# Supplementary Note: Sequence edits at the interface between an antibody Fv and a PIN-like protein

## The surface covered by the binder

The binder covered a mixed patch of its target, made up of helix faces, an exposed strand and the loops between them. Much of this patch is nonpolar, but it also offers positive charge and exposed backbone. The target is a DUF5615 family PIN-like protein from Actinomycetota, and the binder is an antibody Fv with a heavy chain (HC) and a light chain (LC). Every structure and every outcome below is a model's computed opinion of the interface; none was measured in a laboratory.

Target sequence: MNFLVDECLSPTIAAVLRNAGHDAVHVSVLGMAGQSDDAVMAAARVRNCVVVSADTDFGELLARTNAPLPSVVLYRGREVAPTVLAELLLANLDQFDQALEHGAIVVILDDRIRVRALPLGTDREQG

Starting design: VH: EVQLVESGGGLVQPGGSLRLSCAASGLTSSDYDSRWVRQAPGKGLEWVSLINSIDITNYADSVKGRFIISRHNSKNILYLQMNSLRAEDTAVYFCARIDTKTFEIVWGQGTAVTVSA VL: DIQLTQSPSFLSASVGDRVTITCRASQGIRDFLAWYQQKPGRAPKLLIYAASILQSGVPSRFSGSGSGTVFTLTISSLQPEDFATYYCQQFKRLPPTFGQGTKLEIK

Predicted complex (target, then binder):
Amino acid sequence: MNFLVDECLSPTIAAVLRNAGHDAVHVSVLGMAGQSDDAVMAAARVRNCVVVSADTDFGELLARTNAPLPSVVLYRGREVAPTVLAELLLANLDQFDQALEHGAIVVILDDRIRVRALPLGTDREQG
Amino acid sequence: EVQLVESGGGLVQPGGSLRLSCAASGLTSSDYDSRWVRQAPGKGLEWVSLINSIDITNYADSVKGRFIISRHNSKNILYLQMNSLRAEDTAVYFCARIDTKTFEIVWGQGTAVTVSA
Amino acid sequence: DIQLTQSPSFLSASVGDRVTITCRASQGIRDFLAWYQQKPGRAPKLLIYAASILQSGVPSRFSGSGSGTVFTLTISSLQPEDFATYYCQQFKRLPPTFGQGTKLEIK
């Protein structure tokens, strides 16, 4: 699965995802430090990537644009080490990987994971 | 395996111009960051310019308005047009790009630019 | 711009010594720091990515640590081929600035 790790998260997350066999890059290798969230989402669409972020603005962008892609994984839990965040994603990926491939926002909380199908203008069951 | 080869350096008078080229063999892409970094004789590394995956350019303050980064995507060549050259632009210029298989930065061997009267 | 200050600027050590080089950032950069080795007449070589991740083909005697504003590069047992200049670079914000360098000389 292709991942694009946003600026607000450590590049270490991309490295851990690559070691697990995924095509993961951090936005820093795209030279996009300081670019808008709109630009990051556009890059993810072109590259068929799932955006990985802790910035809630990506969810708001998906809602405002009613976009079917890119998919987003959003960390909303307590702050933990980057390796723990990456391992948490990997440990649960089989539960929502098909949703991510077809267009979804996945919110990872301390006690649960929420899955919403895209576009957000058409409500879908939580996973 | 990605290899980068810079060319176009040489001796030039102050006020002159040079165009540097960086040709890539192997897997690089305009979908990734491309950079120029320079090193004056006996000095440290200095970032010069970047063109990002969506063609947005950025420049060091010391070269802004005088240098232009660009690329030719189908030929896989990165350029640096250097205008109004000054003595302080004397350096070895390296290009740096991303290997699309490893996602690691790859550097060329550098090309020397000397600006003297 | 984010300034990176390396210490020491010059270091002389013997083969087998443990060597530590420090990089201090003028503002927080989390773990968005890379370490490079450069030998005379050569291009820089990436050693450490994201403050602590050792790159492919880099000997295990090299390690990196730190987060926020203070970072260290450590060579646990210095070898003759480690004679070089070492640079830190931040990639948290544009421009992606370099430290001034640390020249390591082998006694």

Residues are numbered sequentially along each chain as shown. In the starting model, HC lay over target Val29, Leu30, Gly31 and Arg47, and its Phe103 reached target Arg18 and Val25. LC gathered around target Pro11, with polar contacts to target Cys8, Ser10 and Thr12. Each step below tested edits on the baseline, meaning the best design up to that point.

## Step 1: HC Asp33, LC Phe32 and LC Lys92

This step placed serine in place of HC Asp33 (CDR-H1), leucine in place of LC Phe32 (CDR-L1) and isoleucine in place of LC Lys92 (CDR-L3). Predicted binding was greatly reduced, and the baseline was kept. Asp33 had paired backbone to backbone with target Val29, and Phe32 had packed on target Pro11 and His26, whereas Lys92 had made only marginal contact. The model could not place the variant with confidence. Losing the aromatic ring beside proline and histidine may have contributed, but the three edits were not separated.

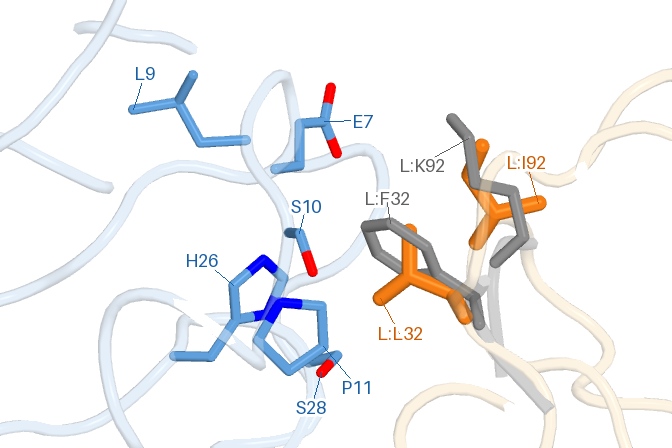
Leucine in place of LC Phe32 and isoleucine in place of LC Lys92, with the old side chains gray, the new ones orange and target residues, including Pro11 and His26, blue. Throughout, dashed lines are the polar contacts of just the one model drawn; only those that persist from model to model count as bonds in the text.

## Step 2: HC Ser53, HC Asp99 and LC Leu94

Here aspartate took the place of HC Ser53 (CDR-H2), histidine that of HC Asp99 (CDR-H3) and isoleucine that of LC Leu94 (CDR-L3). Together the edits were predicted to be advantageous, and all three were carried forward. Ser53 had hydrogen-bonded with target Leu30; Asp53 instead formed a salt bridge with target Arg47. Ile94 packed on target Gly31 and Ala33, while His99 came only marginally near target Val25. The new pairing of opposite charges probably helped, although some HC Tyr32 packing was lost and no edit was tested alone.

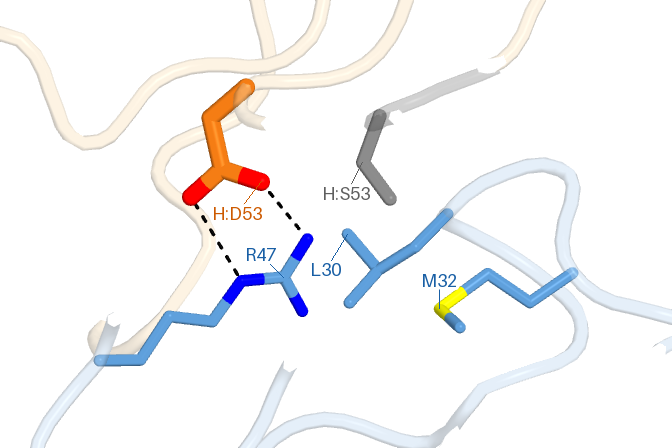
Aspartate in place of HC Ser53, shown with target Leu30, Met32 and Arg47.

## Step 3: LC Asp31 and LC Tyr49

Glycine replaced LC Asp31 (CDR-L1), and asparagine replaced LC Tyr49 (framework). The pair was predicted to be severely damaging, so neither edit was kept. In the baseline, Asp31 hydrogen-bonded to target Ser10 and Thr12, and Tyr49 packed on target Pro11, Ala15 and Val29. The variant had no reliable modelled placement. Glycine has no side chain to offer those polar partners, and asparagine lacks an aromatic ring for the nonpolar ones, which plausibly accounts for the loss.

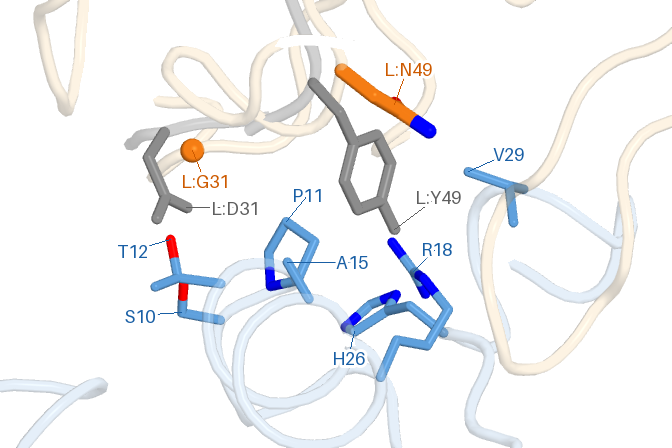
Glycine in place of LC Asp31 and asparagine in place of LC Tyr49, laid onto the earlier design's pose near target Ser10, Pro11 and Thr12.

## Step 4: HC Asp53, HC Ile54 and HC Phe103

The edits were serine in place of HC Asp53 and valine in place of HC Ile54, both in CDR-H2, and valine in place of HC Phe103 (CDR-H3). Predicted binding fell sharply, and the baseline stood. Asp53 had bridged to target Arg47, Ile54 had packed on target Ala43 and Val46, and Phe103 had packed on target Arg18 and Val29. None of these contacts could be confirmed in the variant. Removing a charge and shrinking two nonpolar side chains may have acted together; their shares are unknown.

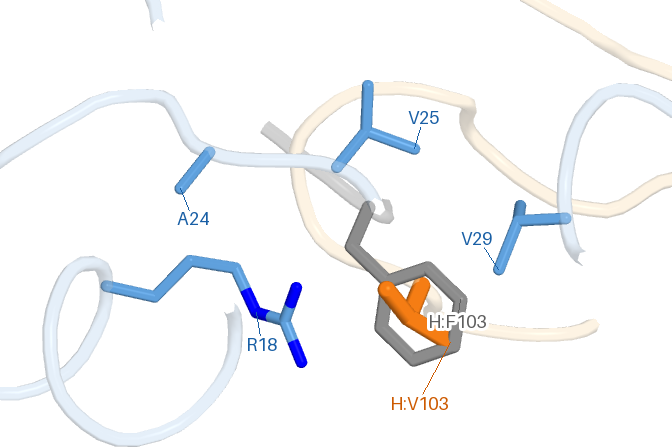
Valine in place of HC Phe103, shown with target Arg18, Ala24, Val25 and Val29.

## Step 5: HC Asp53, LC Asp31 and LC Ala50

Glutamate was placed at HC Asp53 (CDR-H2), tryptophan at LC Asp31 (CDR-L1) and proline at LC Ala50 (CDR-L2). The combination was predicted to be very harmful and was dropped. The baseline contacts at stake were the Asp53 salt bridge to target Arg47, the Asp31 hydrogen bonds to target Ser10 and Thr12, and Ala50 packing on target Pro11 and Thr12. The model gave no dependable pose. Glutamate kept the negative charge, so the larger departures, bulky tryptophan and rigid proline, are the likelier suspects, though this was not isolated.

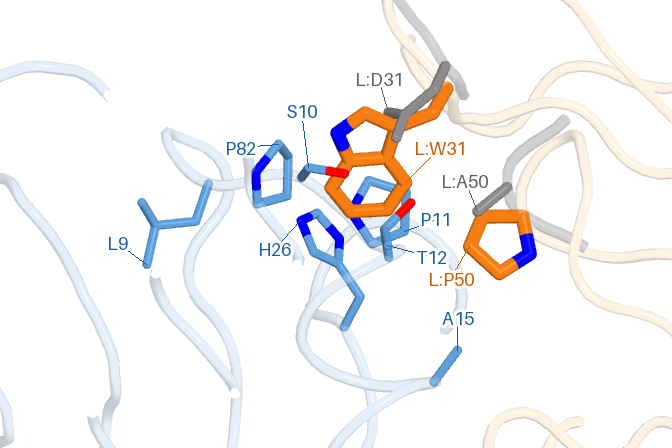
Tryptophan in place of LC Asp31 and proline in place of LC Ala50, laid onto the earlier design's pose near target Ser10, Pro11 and Thr12.

## Step 6: HC Asp33, HC Thr100 and LC Ile53

This step combined glutamate in place of HC Asp33 (CDR-H1), proline in place of HC Thr100 (CDR-H3) and arginine in place of LC Ile53 (CDR-L2). Predicted binding was again greatly reduced, leaving the baseline as it was. Asp33 had packed on target Leu30, Thr100 on target Leu30 and Arg47, and Ile53 on target Thr12 and Ala15. The variant's placement was too uncertain to compare. A charged arginine is a poor substitute for isoleucine against alanine, which may be part of the reason.

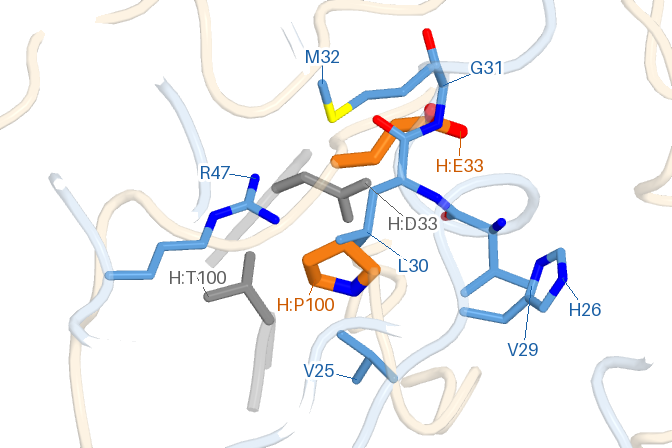
Glutamate in place of HC Asp33 and proline in place of HC Thr100, laid onto the earlier design's pose near target Val29, Leu30 and Arg47.

## Step 7: HC Asn52 and LC Arg30

Aspartate stood in for HC Asn52 (CDR-H2), and valine for LC Arg30 (CDR-L1). The two edits were predicted to be strongly damaging and went no further. The Asn52 side chain had hydrogen-bonded to the backbone of target Leu30, and the Arg30 side chain to the backbone of target Cys8. Neither contact could be traced in the variant, which lacked a trustworthy pose. Valine cannot form a side-chain hydrogen bond, so the light-chain contact was probably lost; the effect of Asp52 remained unclear.

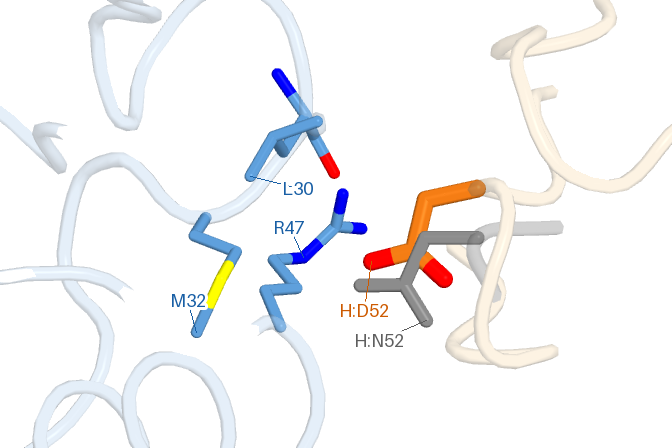
Aspartate in place of HC Asn52, shown with target Leu30, Met32 and Arg47.

## Step 8: HC Asp33 and HC Ile54

Threonine was placed at HC Asp33 (CDR-H1) and glutamate at HC Ile54 (CDR-H2). Predicted binding was greatly improved, and both edits entered the baseline. Asp33 had packed on target Leu30; the Thr33 side chain hydrogen-bonded to the backbone of target Val29 and packed on that residue. Ile54 had packed on target Ala43 and Val46, and Glu54 packed on target Val46 and Arg47. An uncharged side chain beside valine and a negative one beside arginine both seem well matched, but the gain belongs to the pair.

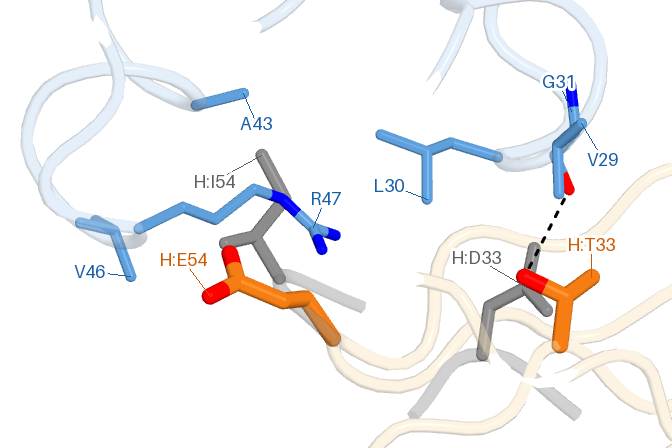
Threonine in place of HC Asp33 and glutamate in place of HC Ile54, shown with target Val29, Val46 and Arg47.

## Step 9: HC Thr33 and HC Phe103

Aspartate was put back in place of HC Thr33 (CDR-H1), together with valine in place of HC Phe103 (CDR-H3). The pair was predicted to be highly harmful, and the baseline did not change. Thr33 had held target Val29 by hydrogen bond and packing, while Phe103 had packed on target Arg18 and Val29. The model no longer settled on a pose. Valine offers much less surface than phenylalanine, a plausible cause, but the return of a charge at position 33 may also have counted.

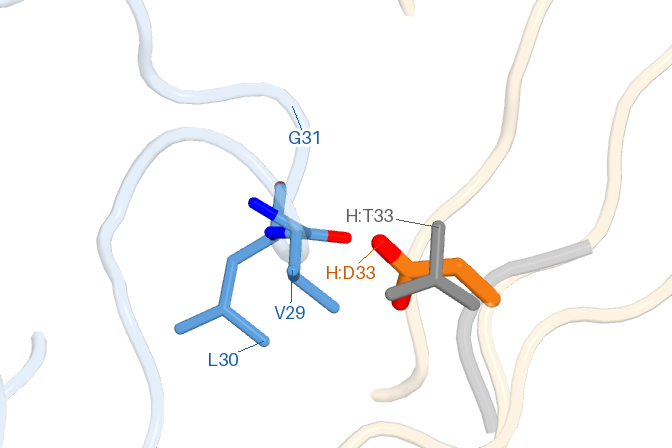
Aspartate in place of HC Thr33, shown with target Val29, Leu30 and Gly31.

## Step 10: HC Ile56 and HC Thr102

Leucine replaced HC Ile56 (CDR-H2), and arginine replaced HC Thr102 (CDR-H3). These edits were predicted to be helpful, and both were carried forward. Ile56 had packed on target Met32, whereas Leu56 packed on target Gly31. Thr102 had sat at the margin near target Arg18; Arg102 remained marginal but also approached target Asp23. Attraction between Arg102 and that aspartate may have contributed, though the contact changes were small and the edits were not separated.

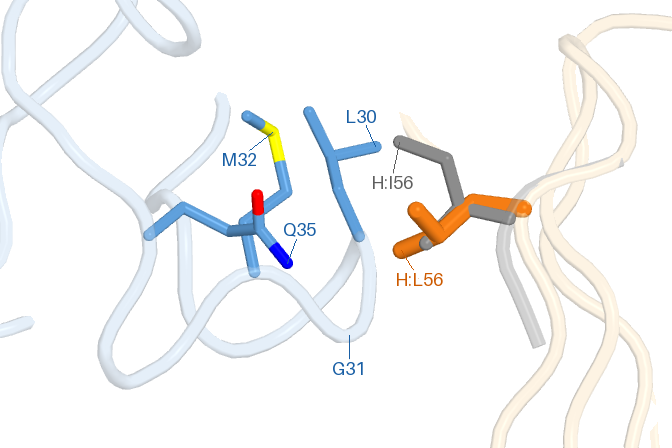
Leucine in place of HC Ile56, shown with target Leu30, Gly31, Met32 and Gln35.

## Step 11: HC Asn52 and HC Lys101

The edits were aspartate in place of HC Asn52 (CDR-H2) and arginine in place of HC Lys101 (CDR-H3). Predicted binding was greatly reduced, and the baseline was retained. Asn52 had hydrogen-bonded to the backbone of target Leu30 and packed there; Asp52 formed a salt bridge with target Arg47 instead. Lys101 had packed on target Asp23, and Arg101 added contacts with target Asn2 and Ala24. The contacts do not explain so large a loss, since several were gained.

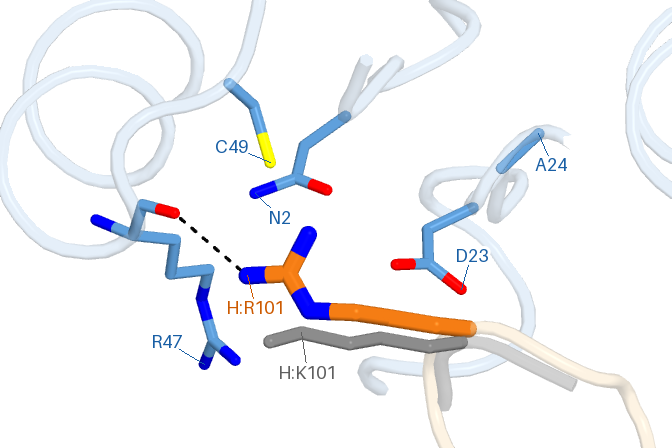
Arginine in place of HC Lys101, shown with target Asn2, Asp23 and Ala24.

## Step 12: LC Arg30 and LC Tyr49

Tyrosine took the place of LC Arg30 (CDR-L1), and valine that of LC Tyr49 (framework). Both together were predicted to be severely damaging, and neither was adopted. Arg30 had hydrogen-bonded to the backbone of target Cys8, and Tyr49 had packed on target Pro11; their replacements held no steady contact. Packing by HC Thr33 and HC Ile98 on target Val29, and by LC Ile53 on target Thr12, also disappeared. Valine's smaller, nonaromatic side chain probably served target Pro11 less well.

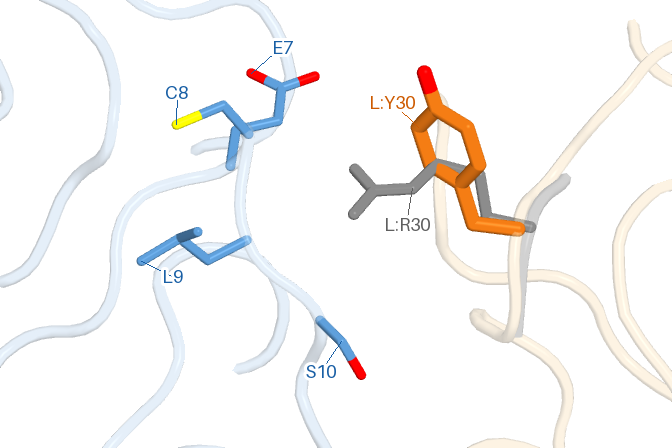
Tyrosine in place of LC Arg30, shown with target Glu7, Cys8, Leu9 and Ser10.

## Step 13: HC Phe103, LC Ile53 and LC Phe91

Asparagine was placed at HC Phe103 (CDR-H3), valine at LC Ile53 (CDR-L2) and lysine at LC Phe91 (CDR-L3). The trio was predicted to be very harmful and was set aside. Phe103 had packed on target Arg18 and Val29, Ile53 on target Thr12, and Phe91 on target Pro11. No firm pose emerged for the variant. Two aromatic side chains gave way to polar or charged ones, a likely cost on nonpolar surface, while the milder change at Ile53 could not be judged.

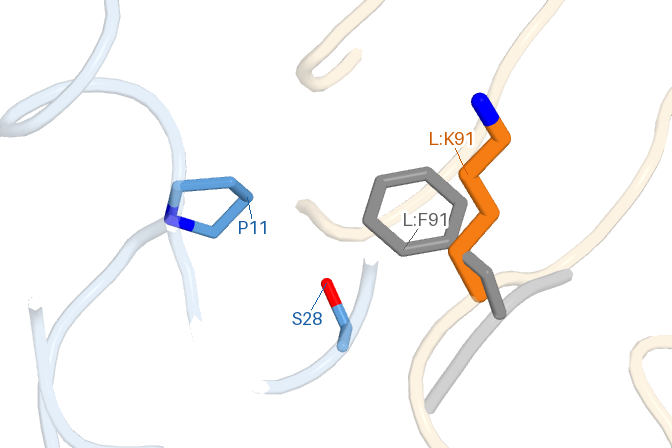
Lysine in place of LC Phe91, laid onto the earlier design's pose near target Pro11 and Ser28.

## Step 14: HC Thr33 and HC Leu50

Tryptophan replaced HC Thr33 (CDR-H1), and valine replaced HC Leu50 (CDR-H2). Predicted binding dropped by a wide margin, so the baseline stayed in place. Thr33 had hydrogen-bonded to and packed on target Val29, and Leu50 had packed on target Gly31. The variant could not be positioned reliably. Tryptophan is far larger than threonine and may not have fitted in its place, but the contribution of Val50 was not tested separately.

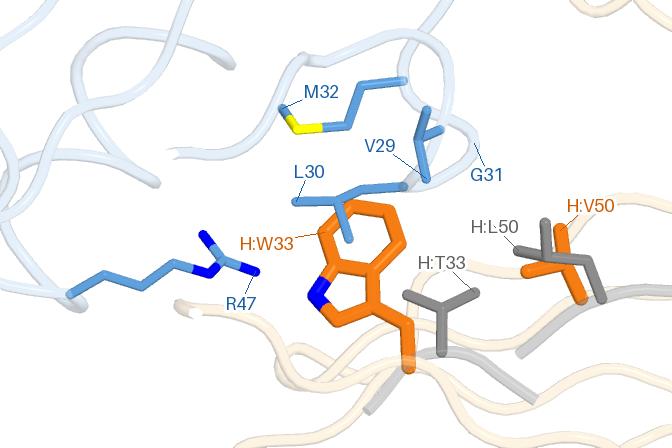
Tryptophan in place of HC Thr33 and valine in place of HC Leu50, shown with target Val29, Leu30 and Gly31.

## Step 15: HC Thr33 and HC Arg102

Leucine was placed at HC Thr33 (CDR-H1) and glutamate at HC Arg102 (CDR-H3). Predicted binding was reduced, and the edits were not kept. Leu33 still packed on target Val29 and added target Gly31, but the side-chain hydrogen bond was gone. Arg102's marginal approach to target Arg18 and Asp23 gave way to no steady contact. Leucine cannot form that hydrogen bond, which may explain part of the loss; reversing the charge at position 102 may explain the rest.

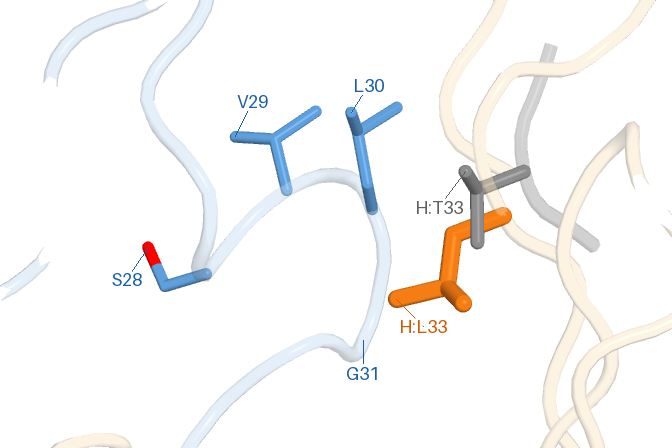
Leucine in place of HC Thr33, shown with target Ser28, Val29, Leu30 and Gly31.

## The resulting design

The best design overall was the baseline set in step 10. It differed from the start by HC Thr33, Asp53, Glu54, Leu56, His99 and Arg102, and by LC Ile94. Its predicted binding was far better than that of the starting design, and its interface was modelled with confidence.

Best design: VH: EVQLVESGGGLVQPGGSLRLSCAASGLTSSDYTSRWVRQAPGKGLEWVSLINDEDLTNYADSVKGRFIISRHNSKNILYLQMNSLRAEDTAVYFCARIHTKRFEIVWGQGTAVTVSA VL: DIQLTQSPSFLSASVGDRVTITCRASQGIRDFLAWYQQKPGRAPKLLIYAASILQSGVPSRFSGSGSGTVFTLTISSLQPEDFATYYCQQFKRIPPTFGQGTKLEIK

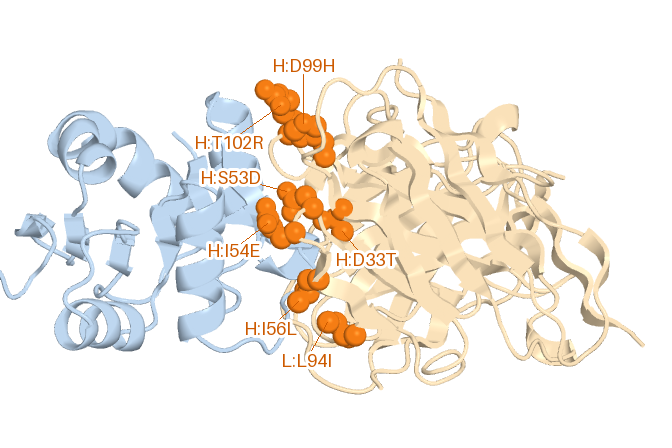
The whole complex, with the target pale blue, the binder pale orange and the side chains that differ from the start shown as orange spheres.

## What this target wants from a binder

On the heavy chain, the predictions favored a small, uncharged side chain at position 33 that can hydrogen-bond to the backbone of target Val29. Threonine did best there; aspartate, glutamate, serine, tryptophan and leucine all appeared in weaker designs, always with other edits changing too. Near target Arg47, the favored designs carried negative charge at HC 53 and 54. That charge was not interchangeable everywhere: aspartate at HC 52 accompanied two large predicted losses, so asparagine, bonded to the backbone of target Leu30, is the safer choice. HC 103 favored phenylalanine over target Arg18 and Val29, since valine (twice) and asparagine came with large losses. At HC 102, arginine was favored over glutamate, although its contacts were marginal.

On the light chain, the predictions favored keeping aromatic side chains at positions 32, 49 and 91 around target Pro11. Arg30 and Asp31 supplied polar contacts to target Cys8, Ser10 and Thr12, and every replacement tried there came with a large loss. Ile53, Ala50 and Ile94 suited their small or nonpolar surroundings.

The patterns to avoid are polar or shrunken replacements for the aromatic residues, proline at HC 100 or LC 50, and bulk at HC 33 or LC 31. Because every step changed at least two residues, these remain leanings of the predictions, not proven effects of single positions.